A tryptophan on a loop is the landmark of this binding site, offering a broad aromatic face near a glutamate and several nonpolar side chains. The target is the phospholipase A2 inhibitor and Ly6/PLAUR domain-containing protein from Episquamata, and its partner is a 69-residue helical minibinder.

Target sequence: MGFTNMASLSSLSFLLATLITQGSCLICETCQDPGKDCTGLSRTCGETEDTCLTFVGINSLWSEKITETIKVCSARSNCQPGPISVTINSEIHFRSASSCCQEDLCNKKKLDMPPENTTLNGLTCPTCFDLGSDQCEVIESLNCVGEDNHCITSSGTLIAGGVPMMFASRGCGSASACALPLDTDIYSAGLTFHLKKIGCSPAVKANST

Starting binder: DPYARAFIRLMYKLAELLDNEDDRRYVEDLIDEYIRQHPGGDYDRADLEAFVAYIMRLVYELYELRRRQ

This is the structural model for those sequences.
Amino acid sequence: MGFTNMASLSSLSFLLATLITQGSCLICETCQDPGKDCTGLSRTCGETEDTCLTFVGINSLWSEKITETIKVCSARSNCQPGPISVTINSEIHFRSASSCCQEDLCNKKKLDMPPENTTLNGLTCPTCFDLGSDQCEVIESLNCVGEDNHCITSSGTLIAGGVPMMFASRGCGSASACALPLDTDIYSAGLTFHLKKIGCSPAVKANST
Amino acid sequence: DPYARAFIRLMYKLAELLDNEDDRRYVEDLIDEYIRQHPGGDYDRADLEAFVAYIMRLVYELYELRRRQ
Repeated sequence: MGFTNMASLSSLSFLLATLITQGSCLICETCQDPGKDCTGLSRTCGETEDTCLTFVGINSLWSEKITETIKVCSARSNCQPGPISVTINSEIHFRSASSCCQEDLCNKKKLDMPPENTTLNGLTCPTCFDLGSDQCEVIESLNCVGEDNHCITSSGTLIAGGVPMMFASRGCGSASACALPLDTDIYSAGLTFHLKKIGCSPAVKANST
Repeated sequence: DPYARAFIRLMYKLAELLDNEDDRRYVEDLIDEYIRQHPGGDYDRADLEAFVAYIMRLVYELYELRRRQ
């Protein structure tokens, strides 16, 4: 017996105890791919990550339609109460949904997006978008669609390749979009919109005086 | 690739921030040349992001230069 080592036996016992503890930790699928679903490797979540999250975004960025799915370990505090919808203009809109679950690999299931509702709802908001500033000048009004019953004003930082530039926008949005925390990152197509300010008010009826 | 097209459109939108026509054309020519170097539209994501960062810095510097004149 060439390898009797008390340090080795202690290390094995610690390793086995660590493995048993990890067996009680949440396990989630992790991936990020184009389309309405993705498949990836299983990951054991960290101690503060108590939920599996699926996020699906169907966005338009300067008229490029981009669908992507993200699955990650996360905290329940990051679970959003409902679908998010924001429309800035004919070229830029964000629609996303998320789902949280707390069983091992529960996020392997595809998240079904609610049907997009592009029916005008009779509400209107001021619209603008600008890069390089934290304010934008309203140049027109936007007719809102679907469940978008708020006017949203936002500003922050657009980050691409680690380089920030200020942005500002105004448009139509859902109540859930108004509930986004400050310093939230909205990721689409490798771009990050870091939200420093969000303001909301109920949208007004079109042709209101 | 939808991601690559979105990054490319972003770069042209950044160039539109420049009021000086020569500055805008200079930046657009750089973007056009980058696209020409990738026939078929196959882009390495890390390389594309680095080029976008370069364009963002260039636009910012040109914008600030003209503002101070």

The binder's first helix lies against target W62, E64, L131, M165 and A189 to L191, while its third meets the stretch from target A160 to M165. All structures and outcomes here are computed predictions, and real binding may differ. Every swap is made in the binder, on the best design so far.

Problem: Does the mutant with Y to R at position 63 bind more tightly than the starting design?

Solution: No, predicted binding is essentially unchanged. Binder Y63, on the third helix, has no steady partner, and arginine only grazes target L131. The starting design stays.

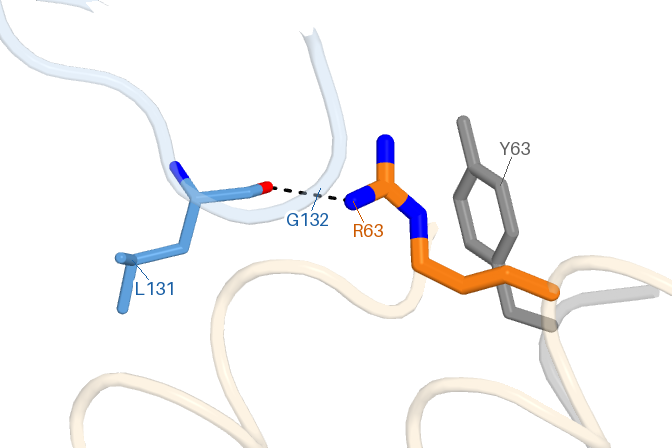
Y to R at position 63 near target L131 and G132, with the old side chain gray, the new one orange and target residues blue. The close-ups each come from a single predicted structure, whose polar contacts are dashed; some don't hold up in repeat predictions, and the text doesn't count them.

Problem: What's the binding outcome of Y to M at position 3 with L to F at position 17?

Solution: A predicted reduction. On the first helix, Y3 rests against target P34 and A189, and L17 against target L131 and M165. The mutant cannot be placed reliably, so contacts cannot show which swap hurts. Both are dropped.

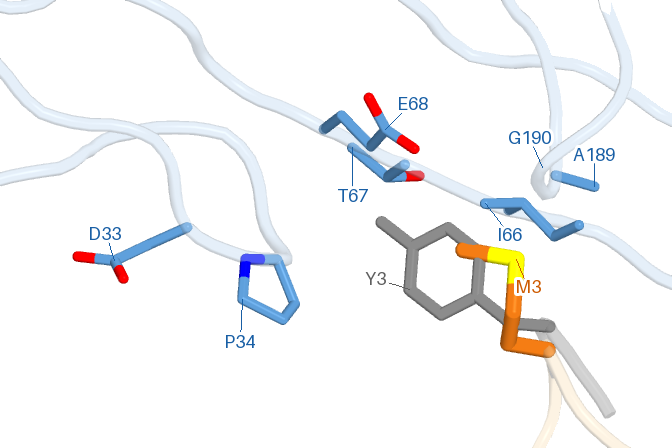
Y to M at position 3, near target P34 and A189.

Problem: Would the binder bind better or worse after L to Y at position 17 and A to R at position 53?

Solution: Worse, by prediction. Binder A53 sits against target G161 and V163, where arginine may be too large, but the tyrosine could equally disturb packing at target L131 and M165. No trustworthy complex emerges to settle this, and neither swap stays.

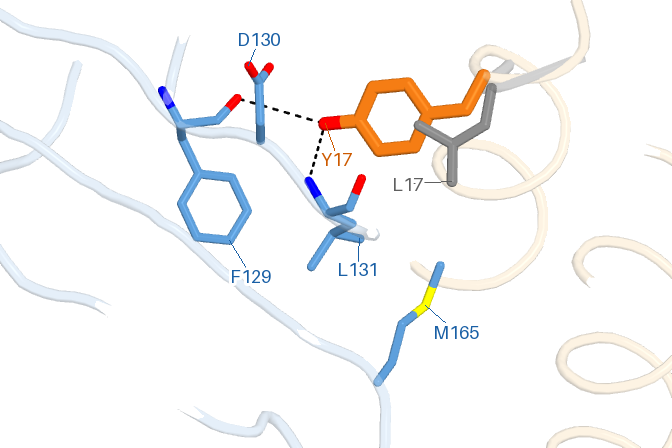
L to Y at position 17, near target L131 and M165.

Problem: Would R to K at position 9 with A to G at position 53 strengthen the binder's grip?

Solution: Yes, it strengthens predicted binding. Lysine preserves arginine's salt bridge to target E64, its packing against target W62 and its hydrogen bond to that tryptophan's backbone. Glycine only brushes target A160, G161 and V163, and binder L17 loses target M165. These contacts do not explain the gain or single out either swap. Both carry forward.

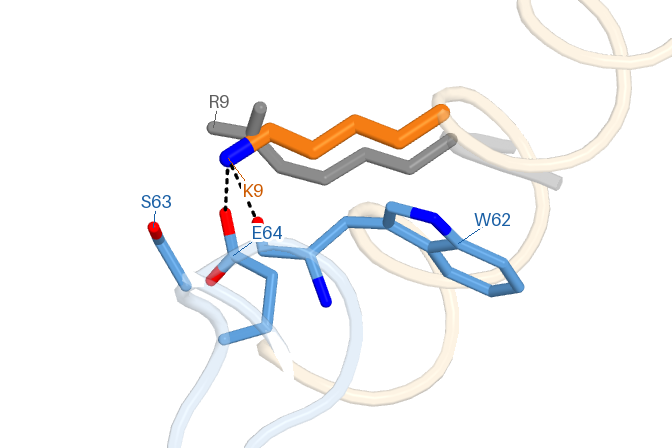
R to K at position 9, beside target W62, S63 and E64.

Problem: Does Y to N at position 60 give tighter binding than the best design so far?

Solution: Yes, it is expected to bind more tightly. The third-helix tyrosine has no steady contact, whereas asparagine hydrogen-bonds to the backbone of target P164, plausibly anchoring the helix. Binder L17 regains target M165, although binder K13 loses its salt bridge to target E91. The swap is kept.

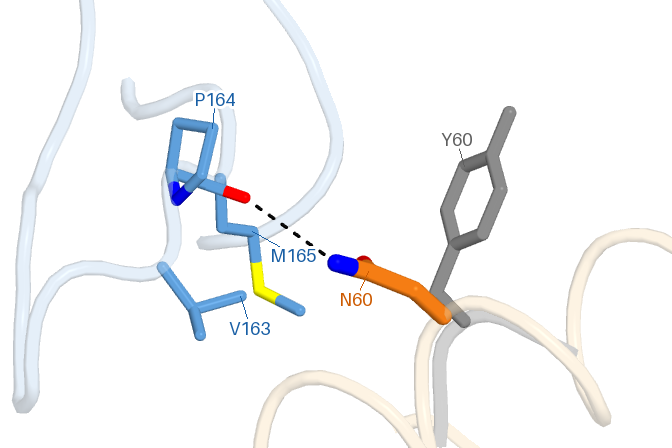
Y to N at position 60, beside target V163, P164 and M165.

Problem: What's the outcome of P to R at position 2 with L to M at position 10?

Solution: A reduction in modelled binding. Either residue at position 2 only skims target E64 to I66. Binder L10 meets target W62 in the current design, and methionine adds target L191, but binder Y3 loses target A189. The swaps' effects cannot be separated, and both are discarded.

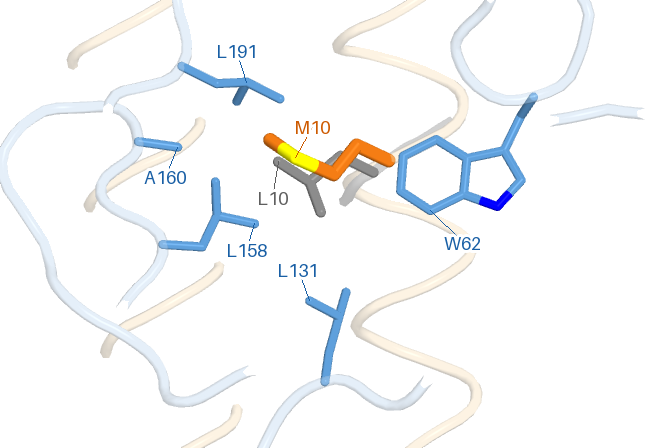
L to M at position 10, near target W62 and L191.

Problem: Would binding be better or worse after L to V at position 10 and E to D at position 49?

Solution: Far worse, as computed. Valine touches target W62 and L191, the shorter acid on the third helix gives up a faint contact with target G190, and binder Y3 gains a hydrogen bond to target E68. Little here explains so large a fall, though both new residues generally favor helices less. Neither is kept.

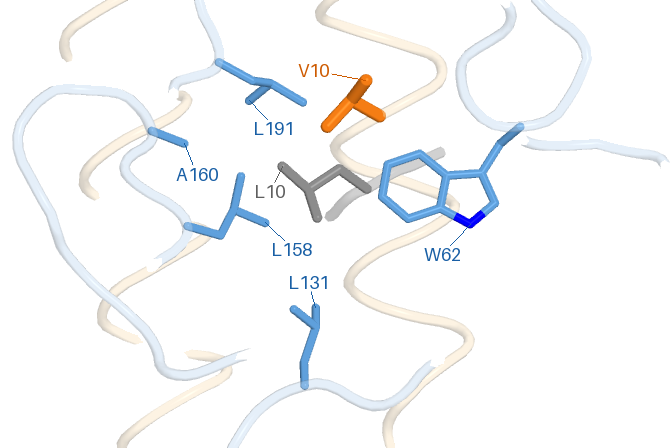
L to V at position 10, among target W62, L158 and L191.

Problem: Would K to F at position 9 with L to F at position 14 strengthen the grip?

Solution: No, it greatly weakens the predicted grip. Binder F9 still touches target W62 but forfeits the backbone hydrogen bond and the salt bridge to target E64. Binder F14 reaches target L131 as well as M165. Despite new packing elsewhere, binder Y3 and F7 lose target A189, and binder N60 loses its hydrogen bond. The missing polar contacts may matter, but neither swap is tested alone. Both are dropped.

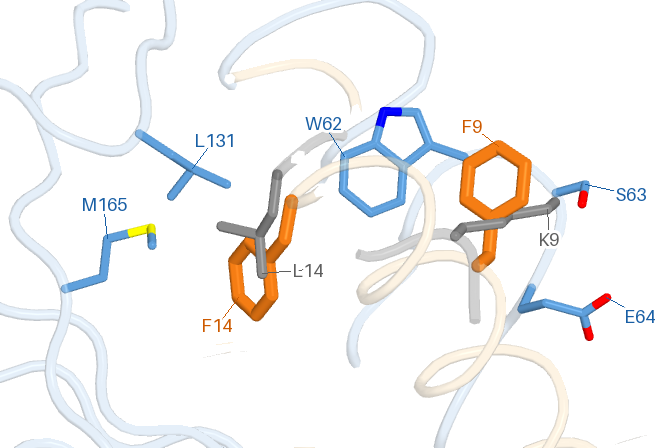
K to F at position 9 and L to F at position 14, with target W62, E64, L131 and M165.

Problem: Does the mutant with G to L at position 53 bind more tightly?

Solution: No; predicted binding is far weaker. Glycine lies close to target A160, G161 and V163, so leucine may not fit, as suspected for arginine. With no dependable placement of the mutant, crowding remains an inference. Glycine stays.

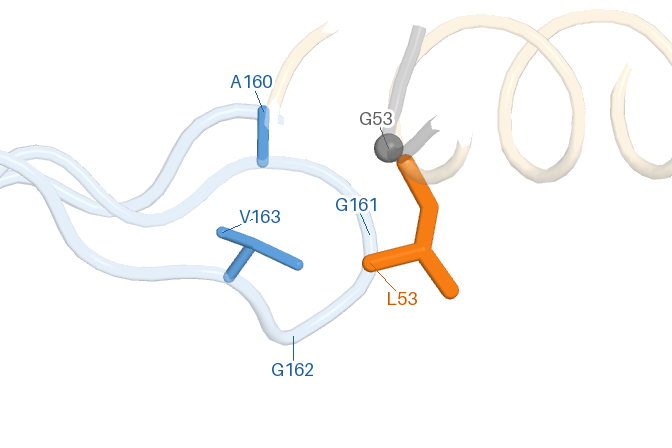
G to L at position 53, facing target A160 through V163.

Problem: What's the binding outcome of A to S at position 6 with Y to R at position 63?

Solution: A predicted improvement. Serine lies against target E64, as alanine does. Binder R63 now reaches target G132 and hydrogen-bonds to its backbone, a role suited to a long donor side chain. The same arginine makes little difference in the starting design, so the gain could involve serine, the intervening swaps or a combination. Both swaps carry forward.

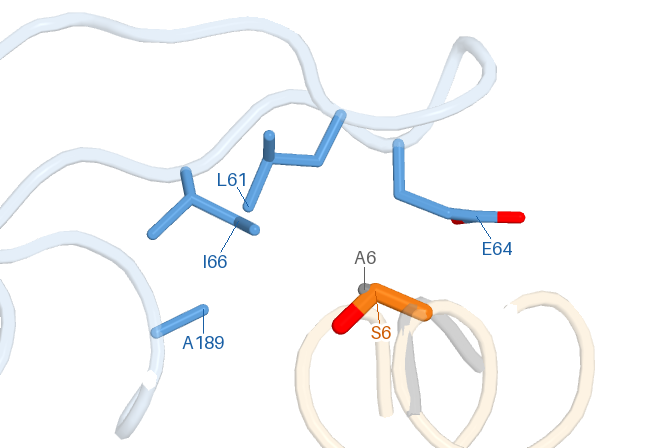
A to S at position 6, near target L61, E64 and I66.

Problem: Would the binder bind better or worse after L to Y at position 10?

Solution: Worse, the prediction suggests. Leucine now nestles against target W62 and L191. Tyrosine also reaches target L131 and L158, but binder M56 loses target M165, so the larger ring may disturb neighboring packing. Leucine stays.

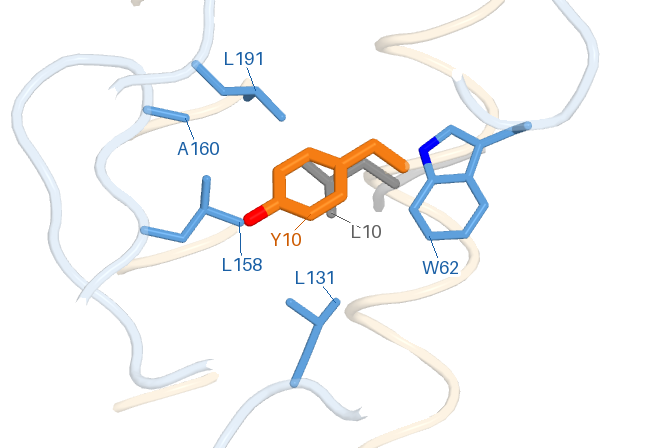
L to Y at position 10, among target W62, L131, L158 and L191.

Problem: Would F to H at position 7 strengthen how the binder grips the target?

Solution: Yes, computed binding strengthens. The first-helix phenylalanine lies along target A189, G190 and L191. Histidine retains A189 and L191 and adds a hydrogen bond to the A189 backbone. That bond, impossible for phenylalanine's ring, probably explains the gain. Histidine is kept.

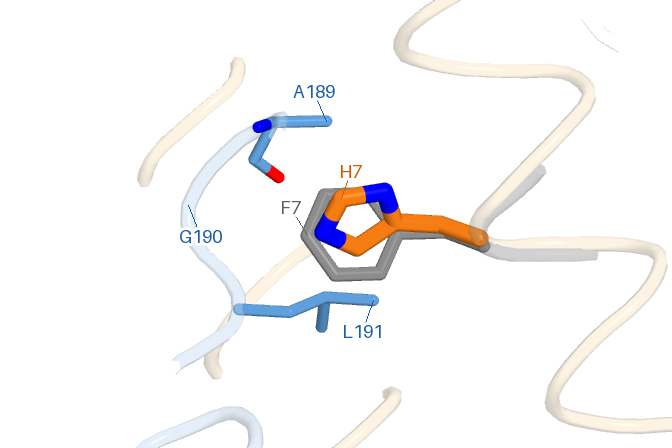
F to H at position 7, beside target A189, G190 and L191.

Problem: Does L to I at position 10 give tighter binding than the best design so far?

Solution: No; expected binding is far weaker. Isoleucine still meets target W62 and L191, but packing is lost between binder H7 and target L191, binder K9 and target W62, and binder R63 and target G132. Branching next to the backbone, shared with valine, may shift how the helix sits. The swap is dropped.

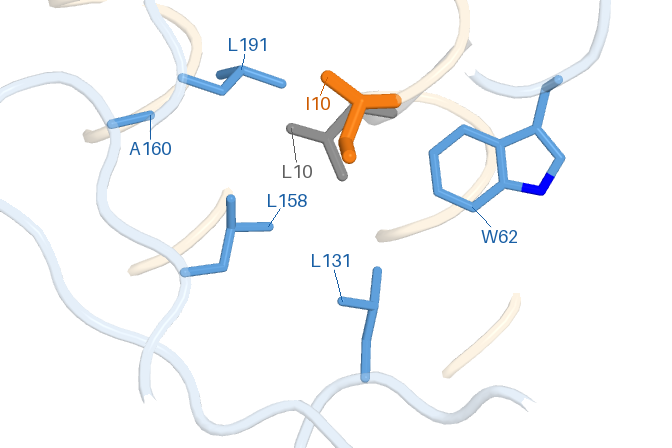
L to I at position 10, near target W62 and L191.

Problem: What's the outcome of K to E at position 13?

Solution: No meaningful shift in predicted binding. Binder K13 touches target W62 and, in this design, again pairs with target E91. Glutamate keeps only the tryptophan contact, suggesting that the salt bridge contributes little. Lysine remains.

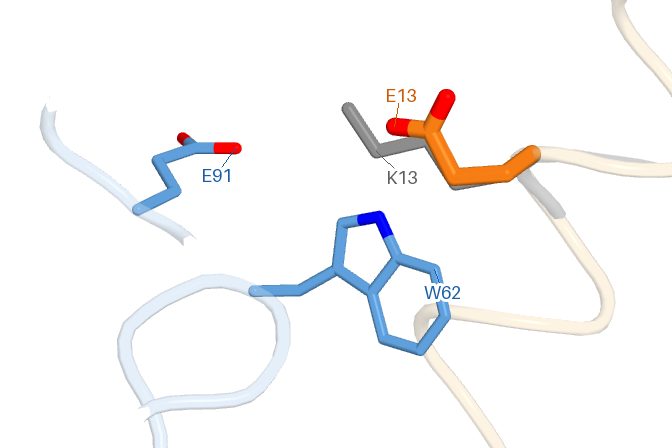
K to E at position 13, with target W62 and E91.

Problem: Would binding be better or worse after N to Q at position 60?

Solution: Neither; it is predicted to be similar. The longer amide preserves the hydrogen bond to target P164 and adds contact with target M165, perhaps offsetting packing lost from binder M56 to target L158 and from binder R63 to target G132. Asparagine stays.

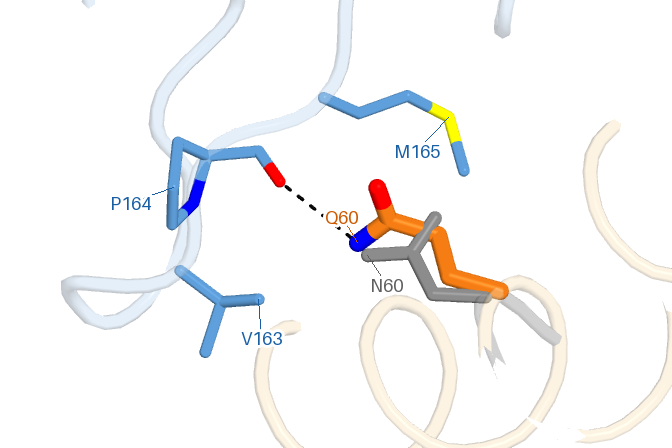
N to Q at position 60, beside target V163, P164 and M165.

Problem: With binder H7 in place, would L to Y at position 10 strengthen the grip?

Solution: No, it weakens the modelled grip. Tyrosine again adds target L131 and L158, while binder H7 loses target L191 and binder M56 loses target L158 and M165. Its extra reach seems to come at its neighbors' expense, and it is not kept.

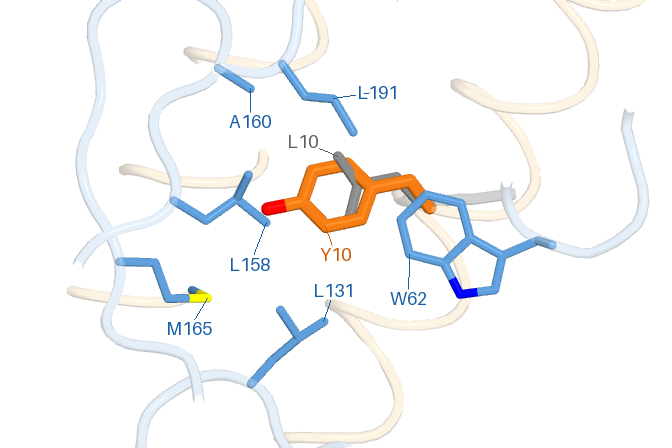
L to Y at position 10, with target W62, L131, L158, M165 and L191.

The best design overall carries S6, H7, K9, G53, N60 and R63. It has a confidently modelled interface and is predicted to bind far better than the start.

Final binder: DPYARSHIKLMYKLAELLDNEDDRRYVEDLIDEYIRQHPGGDYDRADLEAFVGYIMRLVNELRELRRRQ

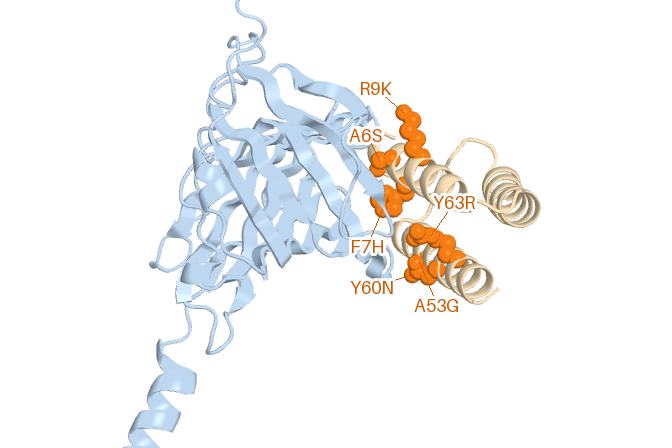
The final complex, with the target pale blue, the binder pale orange and side chains that differ from the start as orange spheres.

On the binder's first helix, the predictions favor leucine at position 10 against target W62 and L191, positive side chains at positions 5 and 9 beside target E64, and histidine at position 7 bonding to the backbone of target A189. Binder Y3, L14, L17 and M56 supply the surrounding nonpolar contacts, while the charge at position 13 appears to matter little.

On the third helix, they favor a tiny residue at position 53, an amide at position 60 for the backbone of target P164, and possibly arginine at position 63 for that of target G132, tested alongside serine at position 6. They disfavor bulk at position 53, tyrosine or branching next to the backbone at position 10, and paired phenylalanines at positions 9 and 14.